A lysine on a β-strand of the target, a bacterial DUF7689 domain-containing protein, offers a binder three things at once: a positive charge, a long aliphatic stem and a backbone free to pair. The binder here is a nanobody.

Target sequence: MESLVEVFGGLDYEPCGNNGLESGFEKIALYERDGRFEHAALQTSTGRWRSKMGEGPVIEHPSPESLADGMYGNPTILMRRRRG

Starting nanobody: QVQLQESGGGLVQAGSSLRLACAATGSVSDLLVSGWYRQAPGKQRGMVAIINSNGVTDYADSVKGRFTISRDNAKNTVYLQMNSLKPEDTATYYCHALFLEEEGGELLPASYWGQGTQVTVSS

Here is the predicted structure of the unmutated complex.
């Protein structure tokens, strides 16, 4: 698997090492299970994280790690891009 | 809500080709990434190929050079062209799509899965 980084880079995301709010940026956490991408969560304007599985409810959590170790794996890649 | 419907699976001989399609219907929003995953009996689901909304792709090493993922934006459909099929490609193939939806004025990623289509490759 060459790179989730390249795939999301094509959407103007770049890797980052900090899950805190940064003015002018939006952040996405990419979840991998056994080295495979299956889920993502997006940082809100308050610094919390949101995602949704199909028709299920919106899940909101304080950090990417608070959703870790479920059926979707772990938040191994954190990326940011400029807000539109 | 979004529904994903896979089609194009079947039973074929080794060396054959198949083309899978995954059509997204319903309240379809902006696509971030879509892809194909497969699961053989007794195995974990594994990524086969993914494509973003700008056409950037990635593939599992086992299918590089044989499989091609593509997207028809007008039809909200993602395709997997599978050439030079091997018995080891036998699996249920699932479509996955990650959309950027809006709830309460904030964006969020929403993941959807199809019900699966069977591909069986005999020697």
């Amino acid at each position: 698997m060459e790179s989730l980084v390249e795939v999301f880079g094509g959407l103007d995301y770049e890797p980052c090492g900090n899950n805190g709010l940064e003015s002018g940026f939006e952040k996405i956490a990419l979840y991998e299970r056994d080295g495979r991408f299956e889920h993502a969560a997006l940082q809100t304007s308050t610094g919390r994280w949101r995602s949704k599985m199909g028709e299920g409810p919106v899940i909101e959590h304080p950090s990417p790690e608070s959703l870790a170790d479920g059926m979707y794996g772990n938040p191994t890649i954190l990326m940011r891009r400029r807000r539109g | 809500q979004v529904q994903l419907q896979e089609s194009g699976g079947g039973l074929v001989q080794a060396g054959s080709s198949l083309r899978l399609a995954c059509a997204a219907t319903g309240s379809v929003s902006d696509l971030l990434v879509s892809g194909w995953y497969r699961q053989a009996p007794g195995k974990q689901r594994g990524m086969v190929a993914i494509i973003n909304s700008n056409g950037v792709t990635d593939y599992a090493d086992s299918v590089k050079g044989r499989f091609t993922i593509s997207r028809d934006n007008a039809k909200n459909t993602v395709y997997l062209q599978m050439n030079s099929l091997k018995p080891e490609d036998t699996a249920t193939y699932y479509c996955h799509a990650l959309f950027l939806e809006e709830e309460g004025g904030e964006l969020l990623p929403a993941s959807y899965w199809g019900q699966g289509t069977q591909v069986t490759v005999s020697s």

Each chain is numbered sequentially, without an antibody numbering scheme. All structures and effects come from computation, and none has been measured.

That lysine is target Lys52. The binder's long CDR3 loop pairs with its backbone and lies across target Ala40 to Leu42, while CDR1 and CDR2 cover a helical patch of target Val7, Phe8 and Leu11. Edits are always in the binder, and each mutant is compared with the reference, the best design so far, initially the starting nanobody.

For the p.Asn52Asp mutant, predicted affinity declines sharply. Binder Asn52, in CDR2, hydrogen-bonds to the backbone of target Val7 and rests against Val7 and Leu11. Aspartate lacks the amide hydrogen-bond donor and brings charge to a nonpolar patch, a plausible cost, but the mutant yields no reliable pose to inspect.

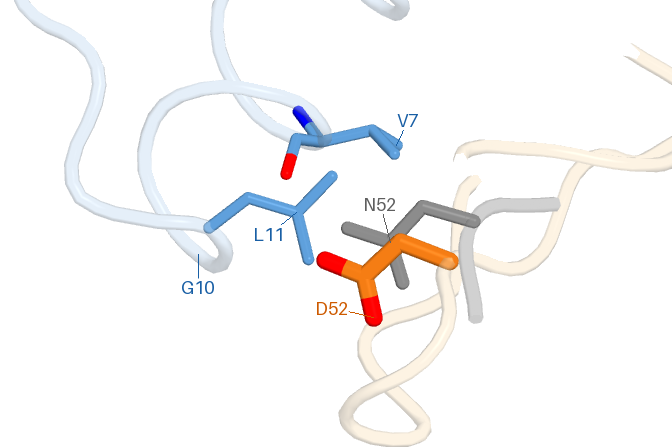
The p.Asn52Asp edit near target Val7, Gly10 and Leu11, with the old side chain gray, the new one orange and target residues blue. Only one of the repeated predictions is pictured each time, with dashes for its possible hydrogen bonds; the text counts only contacts that most of the models share.

With p.Asn52Asp, p.Thr57Phe and p.Leu107Pro together, the modelled strength of binding shrinks greatly. Binder Asp52 touches target Val7 without the hydrogen bond, Phe57 in CDR2 finds no lasting partner, and Pro107 in CDR3 settles on target Leu42. Framework Tyr37 also loses its bond to the backbone of target Phe37.

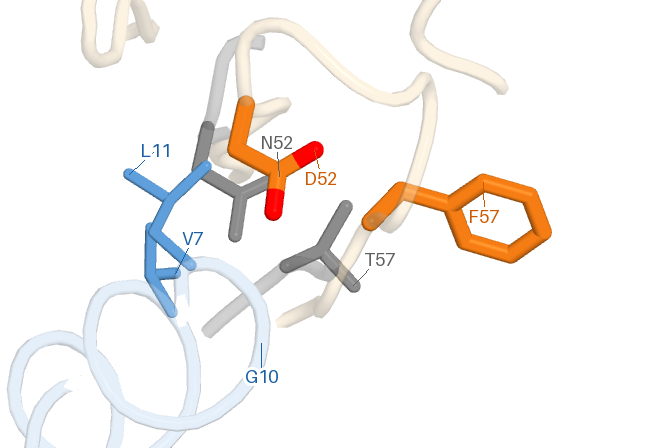
The p.Asn52Asp and p.Thr57Phe edits, with target Val7, Gly10 and Leu11.

Checked in silico, p.Asn52Asp with p.Leu107Pro and p.Pro109Ala looks like an upgrade. Binder Asp52 lies against target Val7 and Leu11, and Pro107 meets target Thr44. Binder Ala109 keeps the old proline's contacts with target Ala40 to Leu42 and its backbone bond to Lys52, and adds another to Arg50. Unlike proline, alanine has a backbone NH to donate, which probably improves the strand pairing. All three edits enter the reference.

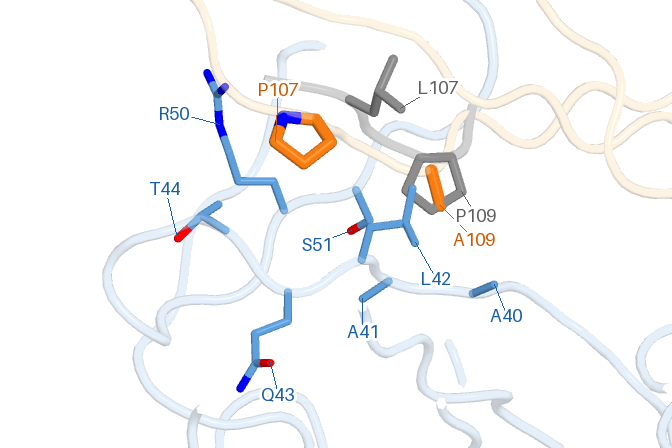
The p.Pro109Ala and p.Leu107Pro edits, with target Ala40 to Thr44, Arg50 and Ser51.

If the binder is given p.Ser111Gly, it is expected to bind less well. This CDR3 position keeps its backbone bonds to target Lys52 and Gly54, but the serine's hydrogen bond to target His39 goes, as does the bond from binder Ala109 to target Arg50. In this setting the hydroxyl may help steady the loop.

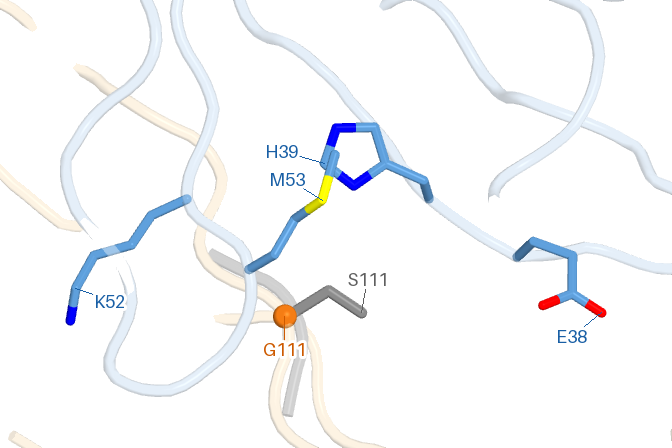
The p.Ser111Gly edit, with target Glu38, His39, Lys52 and Met53.

For p.Asp58Tyr, predicted affinity holds steady. Binder Asp58, in CDR2, hydrogen-bonds to target Ser3, whereas tyrosine lies across target Glu2, Glu6 and Val7. Binder Val33 and Ile50 lose some contact with the helix, so the exchange appears even. Asp58 stays.

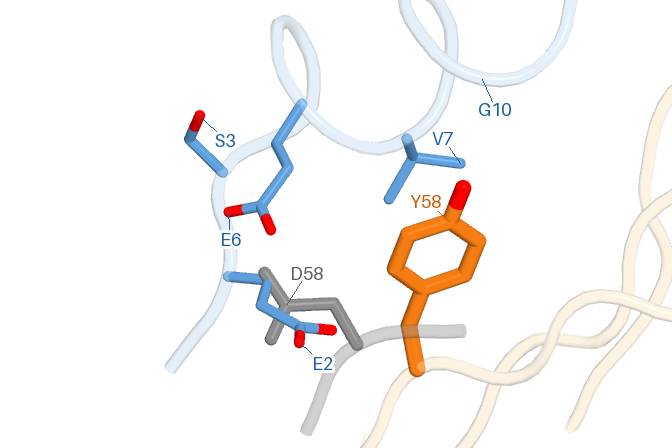
The p.Asp58Tyr edit, with target Glu2, Ser3, Glu6 and Val7.

With p.Pro107Glu, the computed strength of binding shrinks. The proline's contact with target Thr44 gives way to a carboxylate near target Glu26, and binder Ala109 loses its hold on target Leu42 and Arg50. Charge repulsion and a less constrained backbone may both contribute.

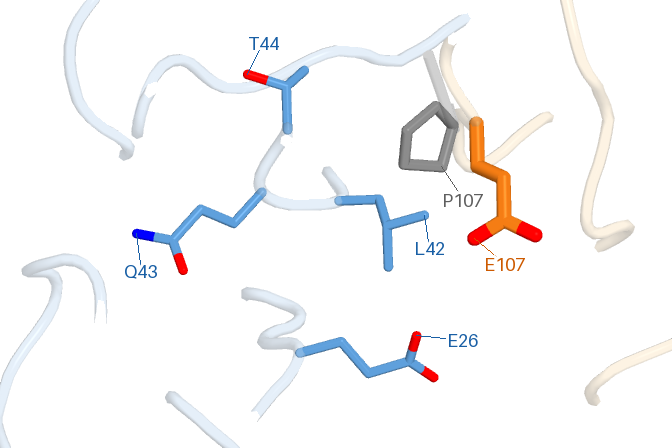
The p.Pro107Glu edit, with target Glu26, Leu42 and Thr44.

In silico, p.Leu98Phe looks like a major downgrade. Binder Leu98, in CDR3, fits against target Phe8 and Ala40. The ring reaches target Phe37 as well, but the pose shifts and binder Val33 leaves target Val7 and Phe8. The space seems sized for leucine, with extra bulk displacing the binder.

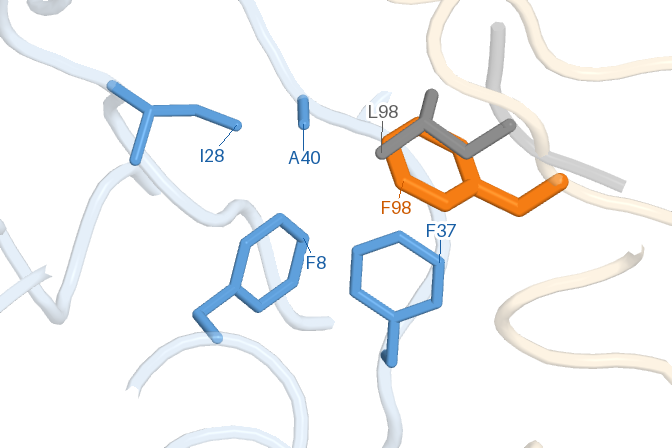
The p.Leu98Phe edit, with target Phe8, Ile28, Phe37 and Ala40.

Given p.Val33Ile, the binder is predicted to bind no differently. Valine at this CDR1 position touches target Val7 and Phe8, and isoleucine only Phe8. Either branched hydrocarbon apparently suits this nonpolar surface, and the reference keeps valine.

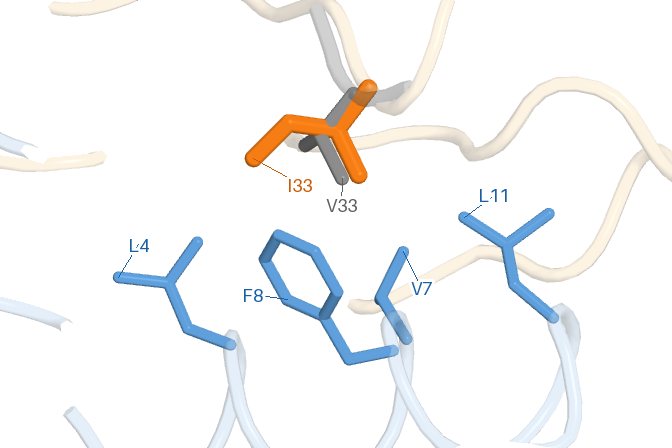
The p.Val33Ile edit, with target Leu4, Val7, Phe8 and Leu11.

For p.Ile50Val, modelled affinity is essentially unchanged. The shorter CDR2 side chain retains target Ser3 and Val7 but no longer reaches Leu4. Binder Met47 and Val56 gain contacts on the same helix, perhaps making up the difference. Ile50 remains.

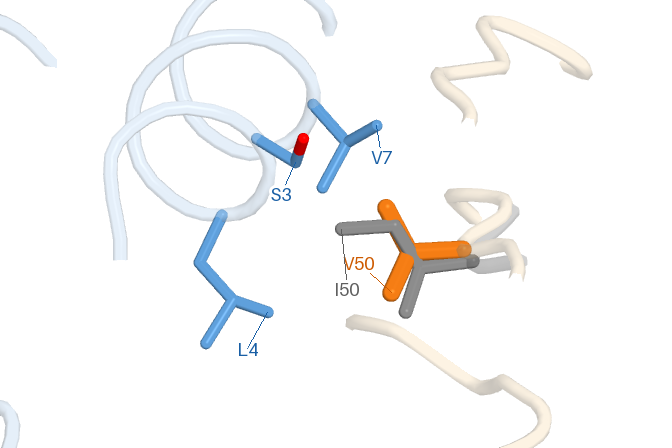
The p.Ile50Val edit, with target Ser3, Leu4 and Val7.

With p.Ile50Phe, p.Leu98Phe and p.Tyr112Gly, the predicted strength of binding falls steeply. Binder Phe50 makes no stable contact with the helix, and Gly112 in CDR3 gives up the tyrosine's hydrogen bond to target Lys52 and most of its contact with Gly54. The pose shifts, as it does with Phe98 alone, so the cost of the other two edits is unclear.

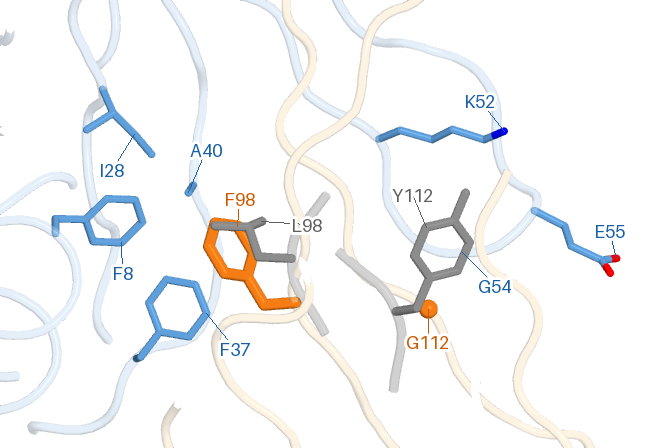
The p.Leu98Phe and p.Tyr112Gly edits, with target Phe8, Phe37, Ala40, Lys52 and Gly54.

Checked computationally, p.Thr57Phe looks like an upgrade, and it joins the reference. Both side chains merely graze target Val7, so the contacts do not explain the gain. This design differs from the poorly rated second mutant only by p.Pro109Ala, which singles out alanine at binder position 109 as valuable in this background.

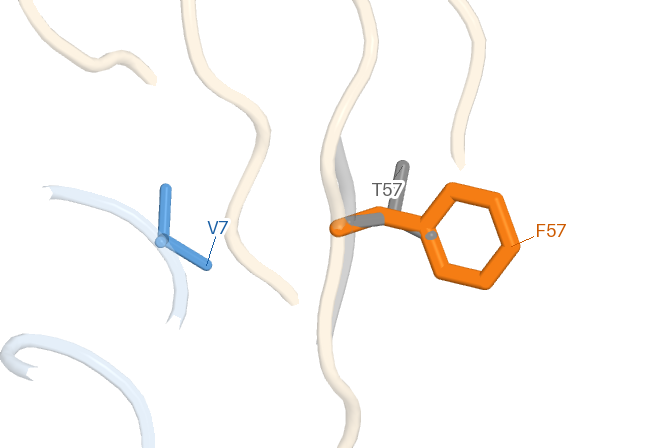
The p.Thr57Phe edit, with target Val7.

If the binder receives p.Phe99Tyr, it is expected to bind much as before. Neither ring at this CDR3 position keeps contact with the target, leaving the added hydroxyl no partner there. Phe99 is retained.

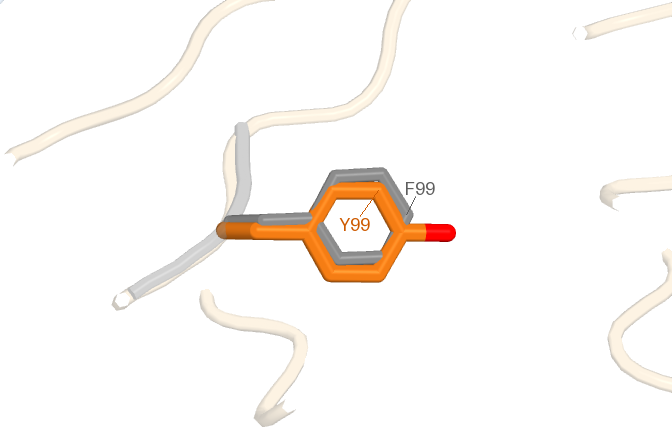
The p.Phe99Tyr edit, with no target residue close enough to be drawn.

For p.Phe99Tyr with p.Leu108Phe and p.Ser111Gly, predicted affinity holds steady, and the reference stands. Binder Phe108 covers the same target residues as leucine: Arg50, Ser51, Lys52 and Val58. Gly111 preserves both backbone bonds, though binder Glu101 loses its salt bridge to target Lys52. Ser111 shows no bond to target His39 in this reference, which may be why glycine is now tolerated.

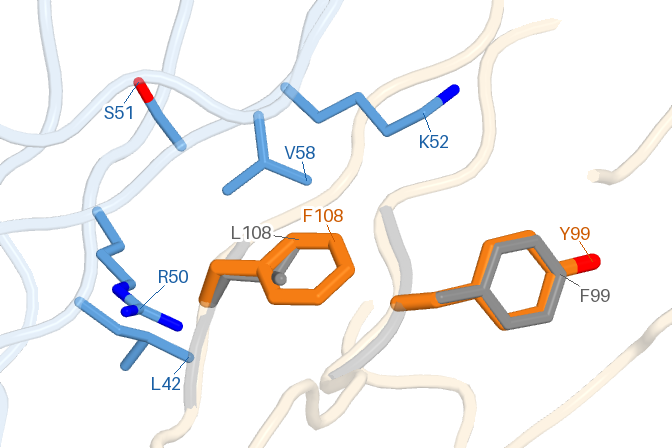
The p.Leu108Phe and p.Phe99Tyr edits, with target Leu42, Arg50, Ser51, Lys52 and Val58.

With p.Asp52Glu, p.Pro107Lys and p.Ser111Phe, the modelled strength of binding shrinks severely. Binder Glu52 keeps the aspartate's contacts, Lys107 forms a salt bridge with target Glu26, and Phe111 reaches target Phe37 and Met53. However, framework Arg45 loses its salt bridge to target Glu38. The ring may crowd that region, although no edit can be blamed individually.

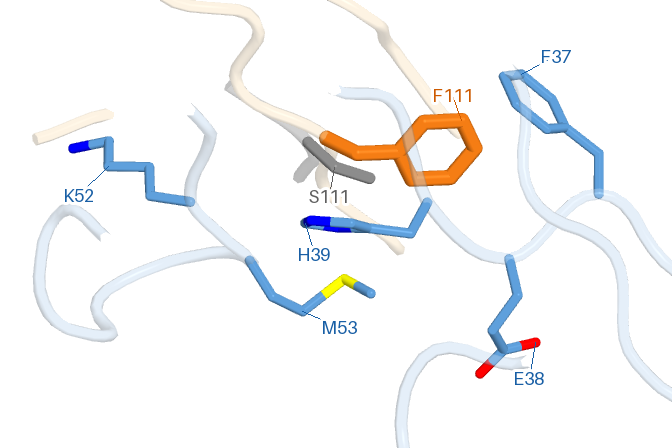
The p.Ser111Phe edit, with target Phe37, Glu38, His39, Lys52 and Met53.

In silico, p.Leu100Pro with p.Leu108Phe and p.Ser111Gly looks like an upgrade, and all three are carried forward. Binder Phe108 and Gly111 keep their predecessors' contacts. Pro100, in CDR3, largely withdraws from target Leu42, which binder Pro107 now touches, while binder Val33 and Tyr37 engage target Phe37. Since the other two edits bring no gain alongside p.Phe99Tyr, the proline is the likely difference, perhaps by shaping the loop.

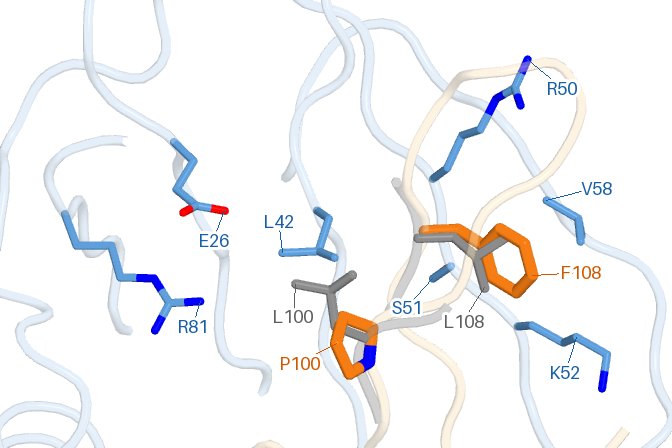
The p.Leu108Phe and p.Leu100Pro edits, with target Glu26, Leu42, Arg50, Lys52, Val58 and Arg81.

Given p.Leu32Gln, p.Phe108Tyr and p.Tyr112Phe, the binder is predicted to bind far worse. No trustworthy pose emerges, so only the old contacts offer clues. The edits put a polar amide where CDR1 meets target Leu11, add a hydroxyl to the ring beside target Val58, and remove the hydroxyl of a residue that hydrogen-bonds to target Lys52. Any of these could matter.

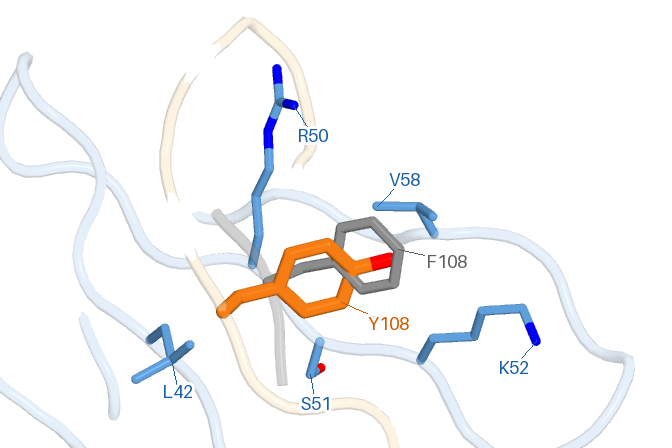
The p.Phe108Tyr edit, laid onto the reference pose, with target Leu42, Arg50, Ser51, Lys52 and Val58.

For p.Phe108Ile with p.Ala110Glu and p.Gly111Ala, computed affinity declines sharply. Binder Ile108 keeps target Arg50 and Val58 but loses Ser51 and Lys52. Glu110 leans on target Lys52 without forming a salt bridge, and Ala111 touches target His39. Binder Tyr112 and Trp113 lose their hold on target Lys52 and Glu38, respectively, suggesting that the edits together unseat the end of the loop.

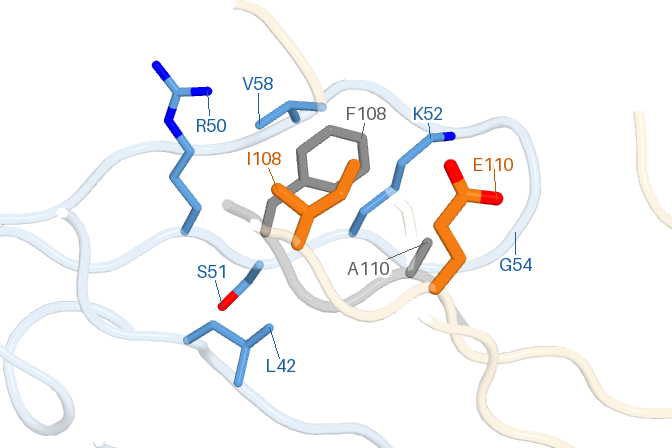
The p.Phe108Ile and p.Ala110Glu edits, with target Arg50, Ser51, Lys52, Gly54 and Val58.

The best design overall is therefore the reference carrying p.Asn52Asp, p.Thr57Phe, p.Leu100Pro, p.Leu107Pro, p.Leu108Phe, p.Pro109Ala and p.Ser111Gly. Its interface is modelled with confidence, and it is predicted to bind far better than the starting nanobody.

Final nanobody: QVQLQESGGGLVQAGSSLRLACAATGSVSDLLVSGWYRQAPGKQRGMVAIIDSNGVFDYADSVKGRFTISRDNAKNTVYLQMNSLKPEDTATYYCHALFPEEEGGEPFAAGYWGQGTQVTVSS

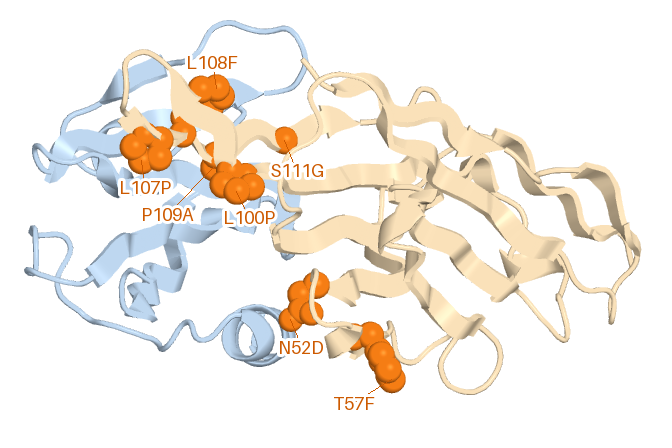
The whole final complex, with the target pale blue, the binder pale orange and side chains that differ from the start as orange spheres.

Above all, the predictions favor a CDR3 that pairs its backbone with target Arg50, Lys52 and Gly54. That means alanine rather than proline at binder 109, glycine or serine at 111, leucine or phenylalanine at 108 across target Lys52 and Val58, and Tyr112 hydrogen-bonding to the lysine. Prolines at binder 100 and 107 accompany the best result. Around this core, binder Glu106 bonds to target Ser45, and Arg45 pairs with target Glu38.

On the target's nonpolar patch, the predictions favor moderate aliphatic side chains: leucine at binder 32 and 98, and valine or isoleucine at 33 and 50. Phe57 helps in the Ala109 background without an evident contact, and Asp52 appears acceptable only in designs that also carry Ala109. They disfavor an aromatic ring at binder 98 and an acid at 107 near target Glu26, and, less certainly, bulk at 50 or 111. A new contact seems worth little when it disturbs the ones already in place.